# Antibody variants against a DUF1971 domain-containing protein

The target was a DUF1971 domain-containing protein from Alphaproteobacteria.

Target sequence (residues cited without a prefix): MLNTFPNNLVRYSETSVFNEDTVPEGLQRNHKTKPGVWAKAVVTRGSIDYILEDTPEDVLRVDAGNFALIEPEVPHHVRVTGEVTFQLEFYRAQNT

Starting Fv (heavy chain H: and light chain L:, each numbered sequentially): VH: QVQLVQSGAEVKKPGASVKVSCKASGYNFIKYDLHWVRQAPGQRLEWMGDIEISIFAVGYNQKFKGRVTITRDTSASTAYMELSSLRSEDTAVYYCARDDDNYIDSWGQGTLVTVSS VL: DIVMTQSPLSLPVTPGEPASISCRSRQSLVSGNGNNVLAWYLQKPGQSPQLLIYKASKRASGVPDRFSGSGSGTDFTLKISRVEAEDVGVYYCFQDLYFPGTFGGGTKLEIK

All structures and binding changes were computed from predicted interfaces, not measured.

## 1. H:F56L/L:F99L

The H:F56L/L:F99L variant did essentially nothing to predicted binding, and the starting Fv remained the working design. In CDR-H2, H:F56 had only grazed E14 and T15, and leucine still brushed E14. In CDR-L3, L:L99 lay against Y12 and R92 as phenylalanine had, keeping the backbone hydrogen bond with A93. Neither aromatic ring appeared essential.

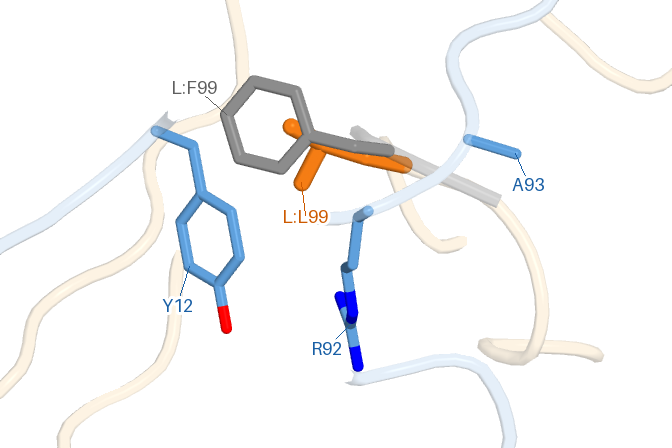
L:F99L beside Y12, R92 and A93, with the old side chain gray, the new one orange and target residues blue. In every panel, a dashed line is a polar contact in that particular model; only those that persist from model to model count as bonds in the text.

## 2. H:I55D/H:A57Y

The mutations H:I55D/H:A57Y brought a steep decline in predicted binding. In CDR-H2, H:I55 had nestled among T15, P24, L27 and F90, with H:A57 also against F90. The variant could not be placed reliably on the target. Burying a charge in this largely nonpolar patch would be costly, and tyrosine may have been too bulky, but the effects were not separated.

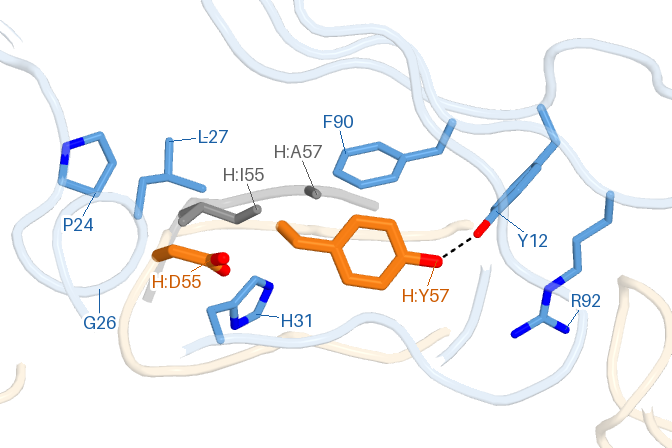
H:I55D/H:A57Y with nearby target residues, including P24, L27 and F90.

## 3. H:D33H/L:D96Q

The model marked H:D33H/L:D96Q as probably a better binder, and it became the working design. In CDR-H1, histidine stayed against K34 but gave up the salt bridge of H:D33. In CDR-L3, glutamine exchanged the salt bridge of L:D96 with R92 for a hydrogen bond to K34 and a backbone hydrogen bond with R92. Since H:D50 and H:D99 had also paired with K34, the site may have held more carboxylates than were worth stripping of water. Neither mutation could be credited alone.

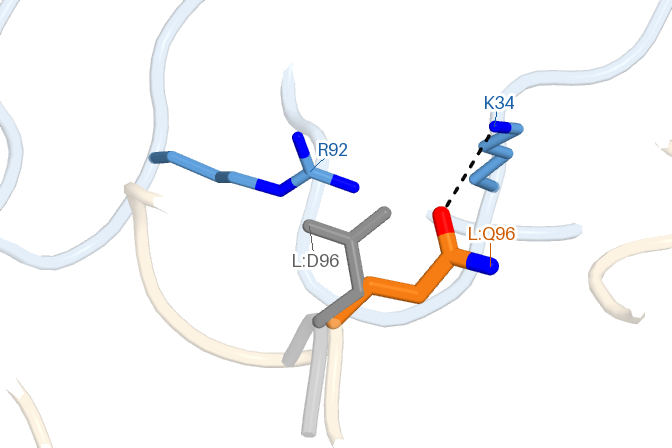
L:D96Q with K34 and R92.

## 4. H:E52D/H:I55S

With H:E52D/H:I55S, the antibody was predicted to be a much weaker binder than the working design. No dependable binding geometry emerged. Aspartate shortened the CDR-H2 side chain that had hydrogen-bonded to H31, while serine removed most of the hydrocarbon covering T15, P24, L27 and F90. Either could have contributed.

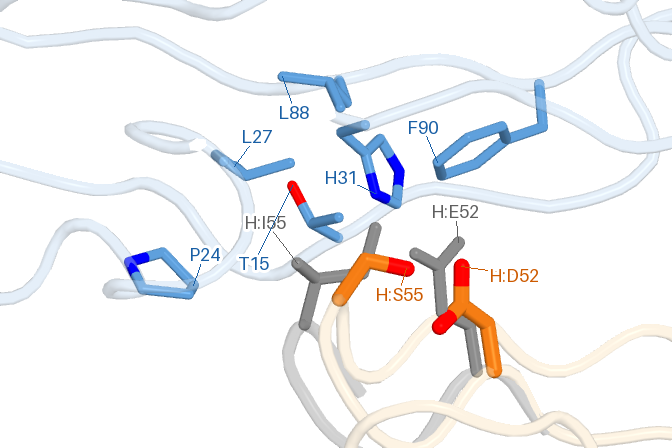
H:I55S/H:E52D with surrounding target residues, including P24, L27, H31 and F90.

## 5. H:F56N/L:F99R

Mutated to H:F56N/L:F99R, the antibody was expected to bind far less strongly. Its position on the target was again uncertain. Both sites had accepted leucine, but these replacements were polar. Arginine at L:99 would bring positive charge close to R92, a plausible penalty, although H:F56N may have shared the blame.

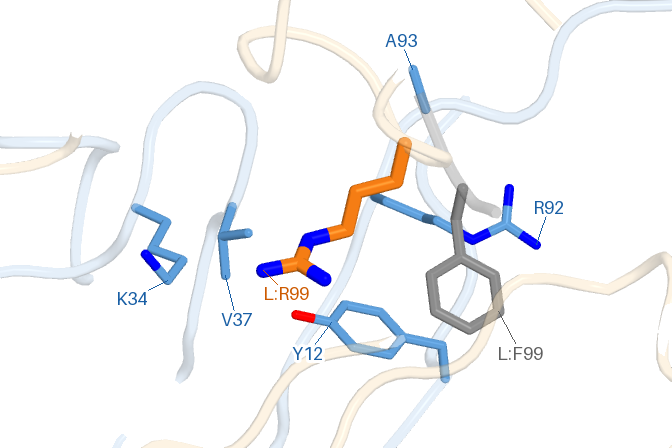
L:F99R with Y12, K34, V37, R92 and A93.

## 6. H:A57V/L:F99L

The H:A57V/L:F99L variant performed better than the working design in the predictions, and both mutations were carried forward. H:V57 kept alanine's contact with F90 and also reached T15. L:L99 still rested on Y12 and R92, although its backbone hydrogen bond with A93 disappeared, as did that of L:Q96 with R92. Fuller coverage of the nonpolar patch by valine was a plausible explanation, but valine was not tested alone.

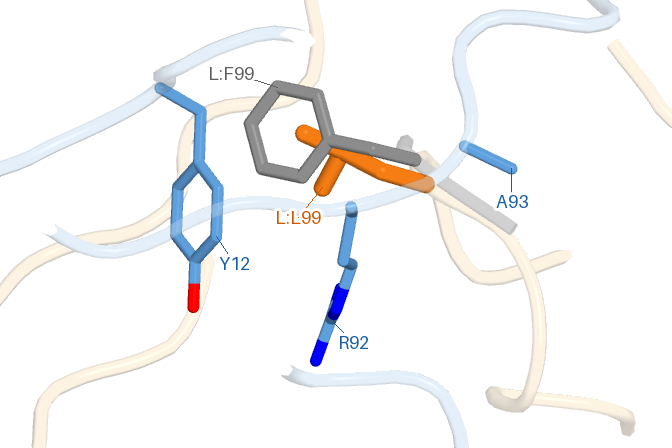
L:F99L with Y12, R92 and A93.

## 7. H:E52D/L:L99F

The effect of H:E52D/L:L99F was to reduce predicted binding sharply. H:D52 retained the hydrogen bond to H31, while the restored phenylalanine met R92 but no longer Y12. Elsewhere, H:V58 lost its backbone hydrogen bond with S13, L:N33 its hydrogen bond to E73, and L:Y98 its contact with A93. Such scattered losses suggested that the antibody had shifted, perhaps to keep the shorter acid within reach of H31.

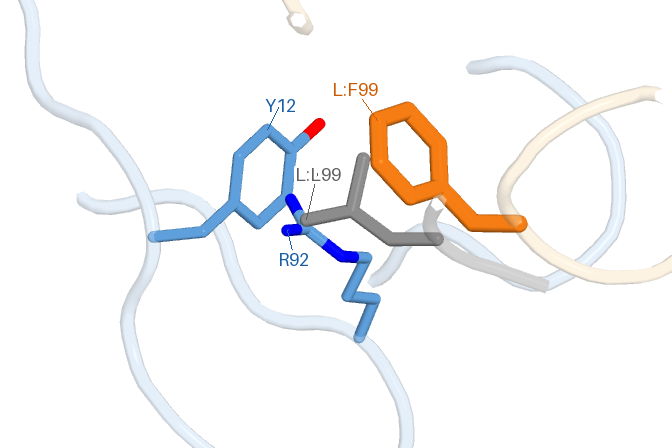
L:L99F with Y12 and R92.

## 8. H:D50G

A single mutation, H:D50G, produced a large drop in predicted binding. In the working design, this CDR-H2 aspartate formed a salt bridge with R92, and glycine made no lasting contact. L:Q96 also lost its hydrogen bond to K34. New backbone hydrogen bonds of L:Q96 and L:L97 with R92 evidently did not compensate. This carboxylate seemed valuable beside the target's basic residues, though glycine may also have loosened the local structure.

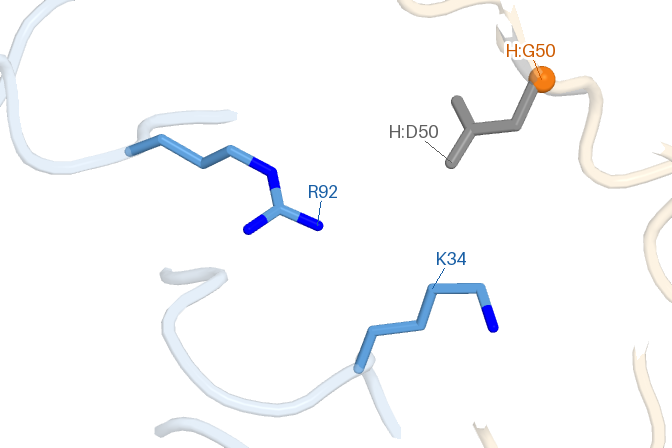
H:D50G with K34 and R92.

## 9. H:G59N

The prediction for H:G59N was a probable, substantial loss of binding. In CDR-H2, asparagine pressed against Y12, which glycine had only skimmed. L:Q27 gained a hydrogen bond to T96, and L:L97 a backbone hydrogen bond with R92. However, the neighboring H:V58 lost its backbone bond with S13, and L:Y98 left A93. Accommodating the side chain apparently cost more than the new contacts returned.

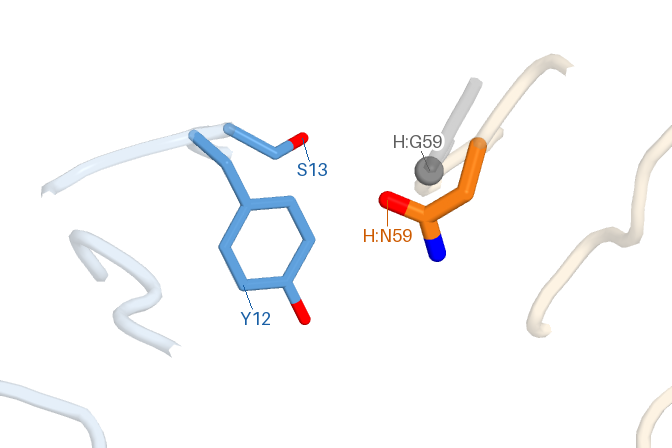
H:G59N with Y12 and S13.

## 10. H:S54A/L:L99F

The antibody carrying H:S54A/L:L99F came out as a weaker predicted binder. At H:54 in CDR-H2, alanine stayed at the fringe of P24 and G26, like serine. H:E52 settled against H31, but L:F99 missed Y12 and L:Y98 lost A93. Both losses had also occurred in variant 7, hinting that leucine now fitted L:99 better.

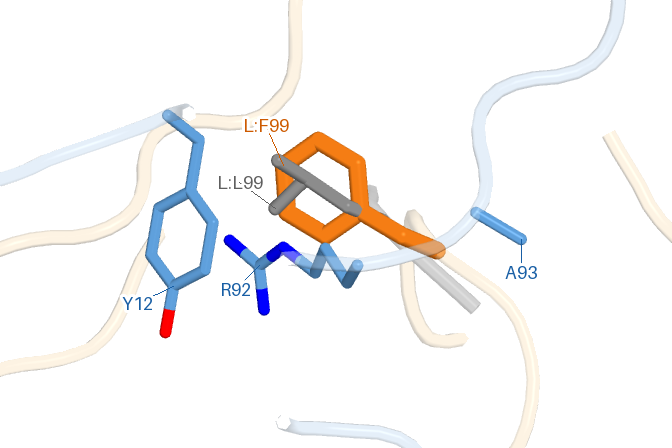
L:L99F with Y12, R92 and A93.

## 11. H:I55N

Given H:I55N, the antibody was expected to bind much less strongly. Asparagine kept the contact with T15 but lost P24, L27 and F90. Although similar in size to isoleucine, it offers a polar amide that those side chains cannot hydrogen-bond with. This isolated mutation supported the reading of variants 2 and 4: the site favored a hydrophobic residue.

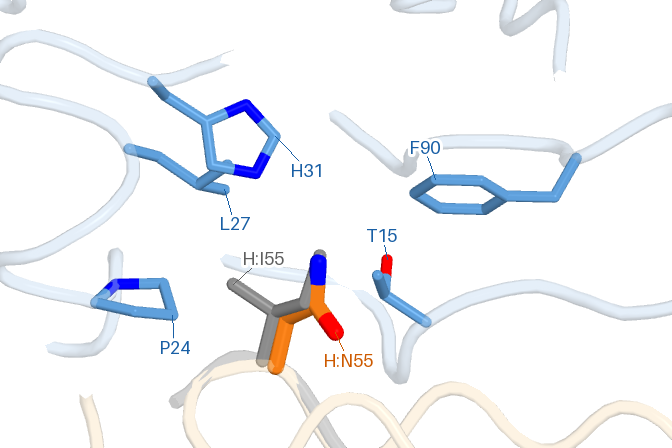
H:I55N with T15, P24, L27, H31 and F90.

## 12. H:H33N/H:F56G

Against the target, H:H33N/H:F56G was computed to perform far worse than the working design. Asparagine only brushed K34, where histidine had lain against it, and glycine gave up the faint contact with E14. H:E52 closed against H31, and L:Q96 regained its backbone hydrogen bond with R92. The contacts alone hardly explained so large a decline, and glycine may have made CDR-H2 too flexible.

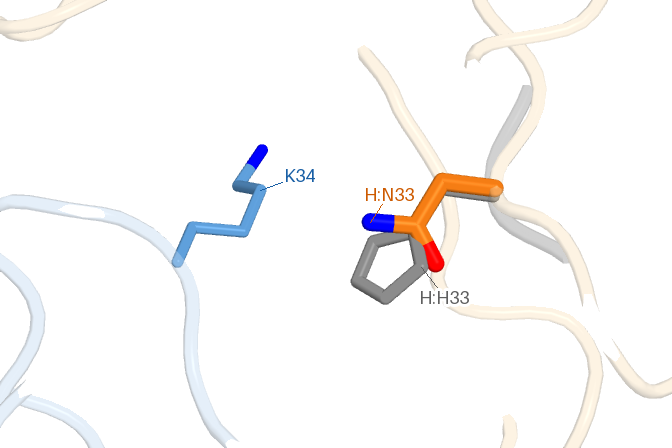
H:H33N with K34.

## 13. L:V37L/L:L99V

The L:V37L/L:L99V variant greatly reduced predicted binding. In CDR-L1, leucine met P35 as valine had. At L:99, valine kept R92 but lost Y12, probably because it is shorter than leucine. Losing Y12 had accompanied earlier declines, although a cost from the extra bulk at L:37 could not be excluded.

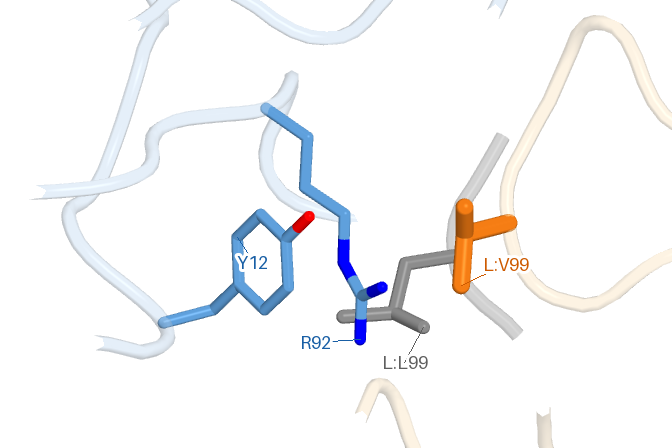
L:L99V with Y12 and R92.

## 14. H:D50A/H:S54I

The outcome of H:D50A/H:S54I was a severe fall in predicted binding. The model found no convincing arrangement for the complex. Alanine removed the carboxylate that had paired with R92, echoing variant 8, while isoleucine put a branched, nonpolar group near P24 and G26. Its own effect remained unknown.

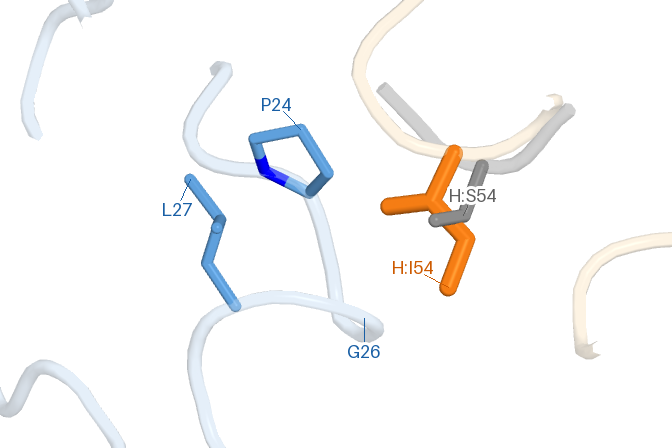
H:S54I, laid onto the earlier design's pose, with P24, G26 and L27.

## 15. H:G59E/L:L97F

H:G59E/L:L97F was predicted to be probably a neutral change, and was not retained. H:E59 lay against Y12 and formed salt bridges with K34 and R92. In CDR-L3, L:F97 extended leucine's contact with P35 to G36 and made a backbone hydrogen bond with R92. Meanwhile, H:D99 in CDR-H3 lost its salt bridge with K34, L:Q96 its hydrogen bond to K34, and L:Y98 its contact with A93. The lysine appeared to have swapped partners, with gains and losses roughly cancelling.

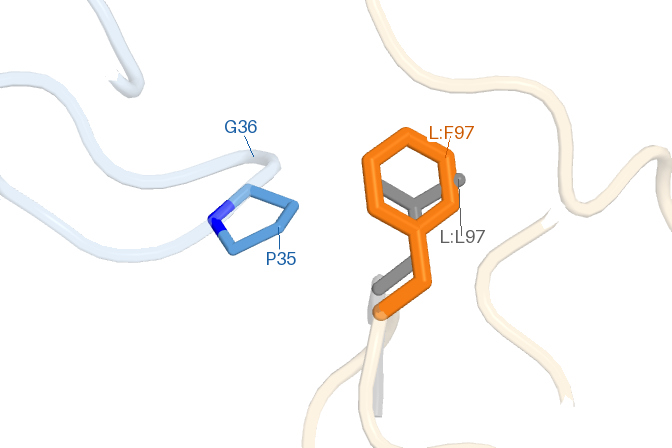
L:L97F with P35 and G36.

## 16. H:S54E

With H:S54E, the antibody was a stronger predicted binder and became the working design. Serine had hardly reached P24 and G26, whereas the longer glutamate hydrogen-bonded to the backbone of G26. Since G26 lies in a helix, the carboxylate plausibly satisfied an exposed amide near its start. H:N102 in CDR-H3 also gained a hydrogen bond to K34.

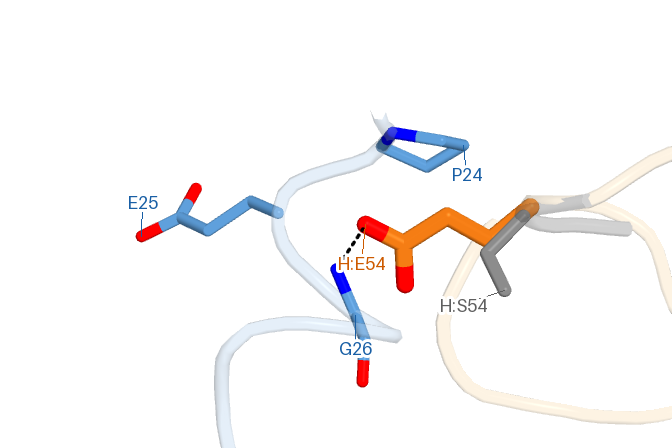
H:S54E with P24, E25 and G26.

## 17. H:G59L

After H:G59L, the antibody was expected to bind far more weakly. Leucine leaned on Y12, but L:L99 lost that same residue, and the framework residue L:I2 lost N95. As with asparagine, filling this space seemed to disturb existing contacts. Only glutamate had been tolerated, perhaps because its salt bridges repaid the cost, and it had been accompanied by L:L97F.

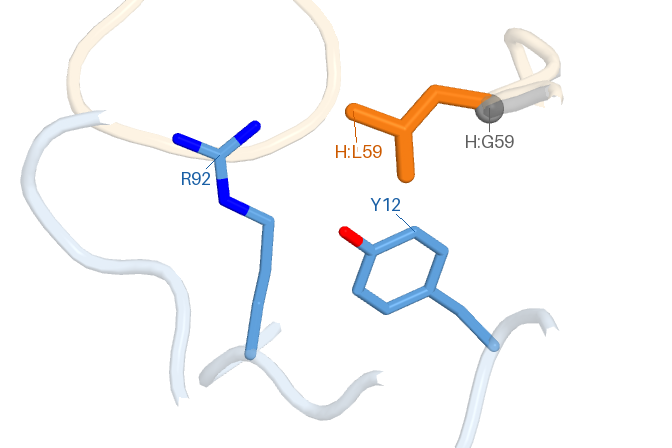
H:G59L with Y12 and R92.

## What the predictions favored

The best design came from variant 16 and carried H:D33H/H:S54E/H:A57V/L:D96Q/L:F99L. It had a confidently modelled interface and was predicted to bind far better than the starting Fv.

Final Fv: VH: QVQLVQSGAEVKKPGASVKVSCKASGYNFIKYHLHWVRQAPGQRLEWMGDIEIEIFVVGYNQKFKGRVTITRDTSASTAYMELSSLRSEDTAVYYCARDDDNYIDSWGQGTLVTVSS VL: DIVMTQSPLSLPVTPGEPASISCRSRQSLVSGNGNNVLAWYLQKPGQSPQLLIYKASKRASGVPDRFSGSGSGTDFTLKISRVEAEDVGVYYCFQQLYLPGTFGGGTKLEIK

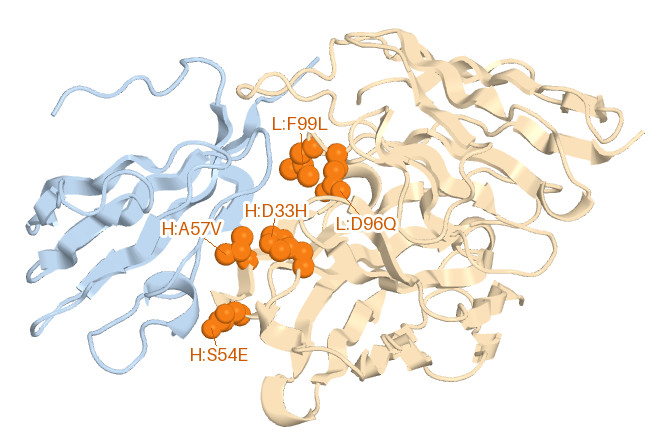
The final complex, with the target pale blue, the antibody pale orange and side chains that differ from the start as orange spheres.

The predictions favored branched hydrophobic residues over the patch formed by T15, P24, L27 and F90: isoleucine at H:55, with valine at H:57. Leucine at L:99 covered both Y12 and R92, while L:V37 and L:L97 met P35.

Around K34, they favored a mixture of acidic and neutral polar partners: H:D99, H:H33, H:N102 and L:Q96. Aspartate at H:50 was worth keeping, although its salt bridge was not evident in the final model. Glutamate suited H:54, reaching the G26 backbone, and H:52, bonding to H31. The H:V58 backbone bond with S13, the H:D101 salt bridge with K32, and hydrogen bonds from L:S31 and L:N33 to E73 added further polar contacts.

The predictions disfavored polar residues at H:55, removal of the H:50 carboxylate, and asparagine or leucine in place of H:G59. On the less certain evidence of paired mutations, they also argued against shortening H:E52, glycine or asparagine at H:56, and arginine or valine at L:99.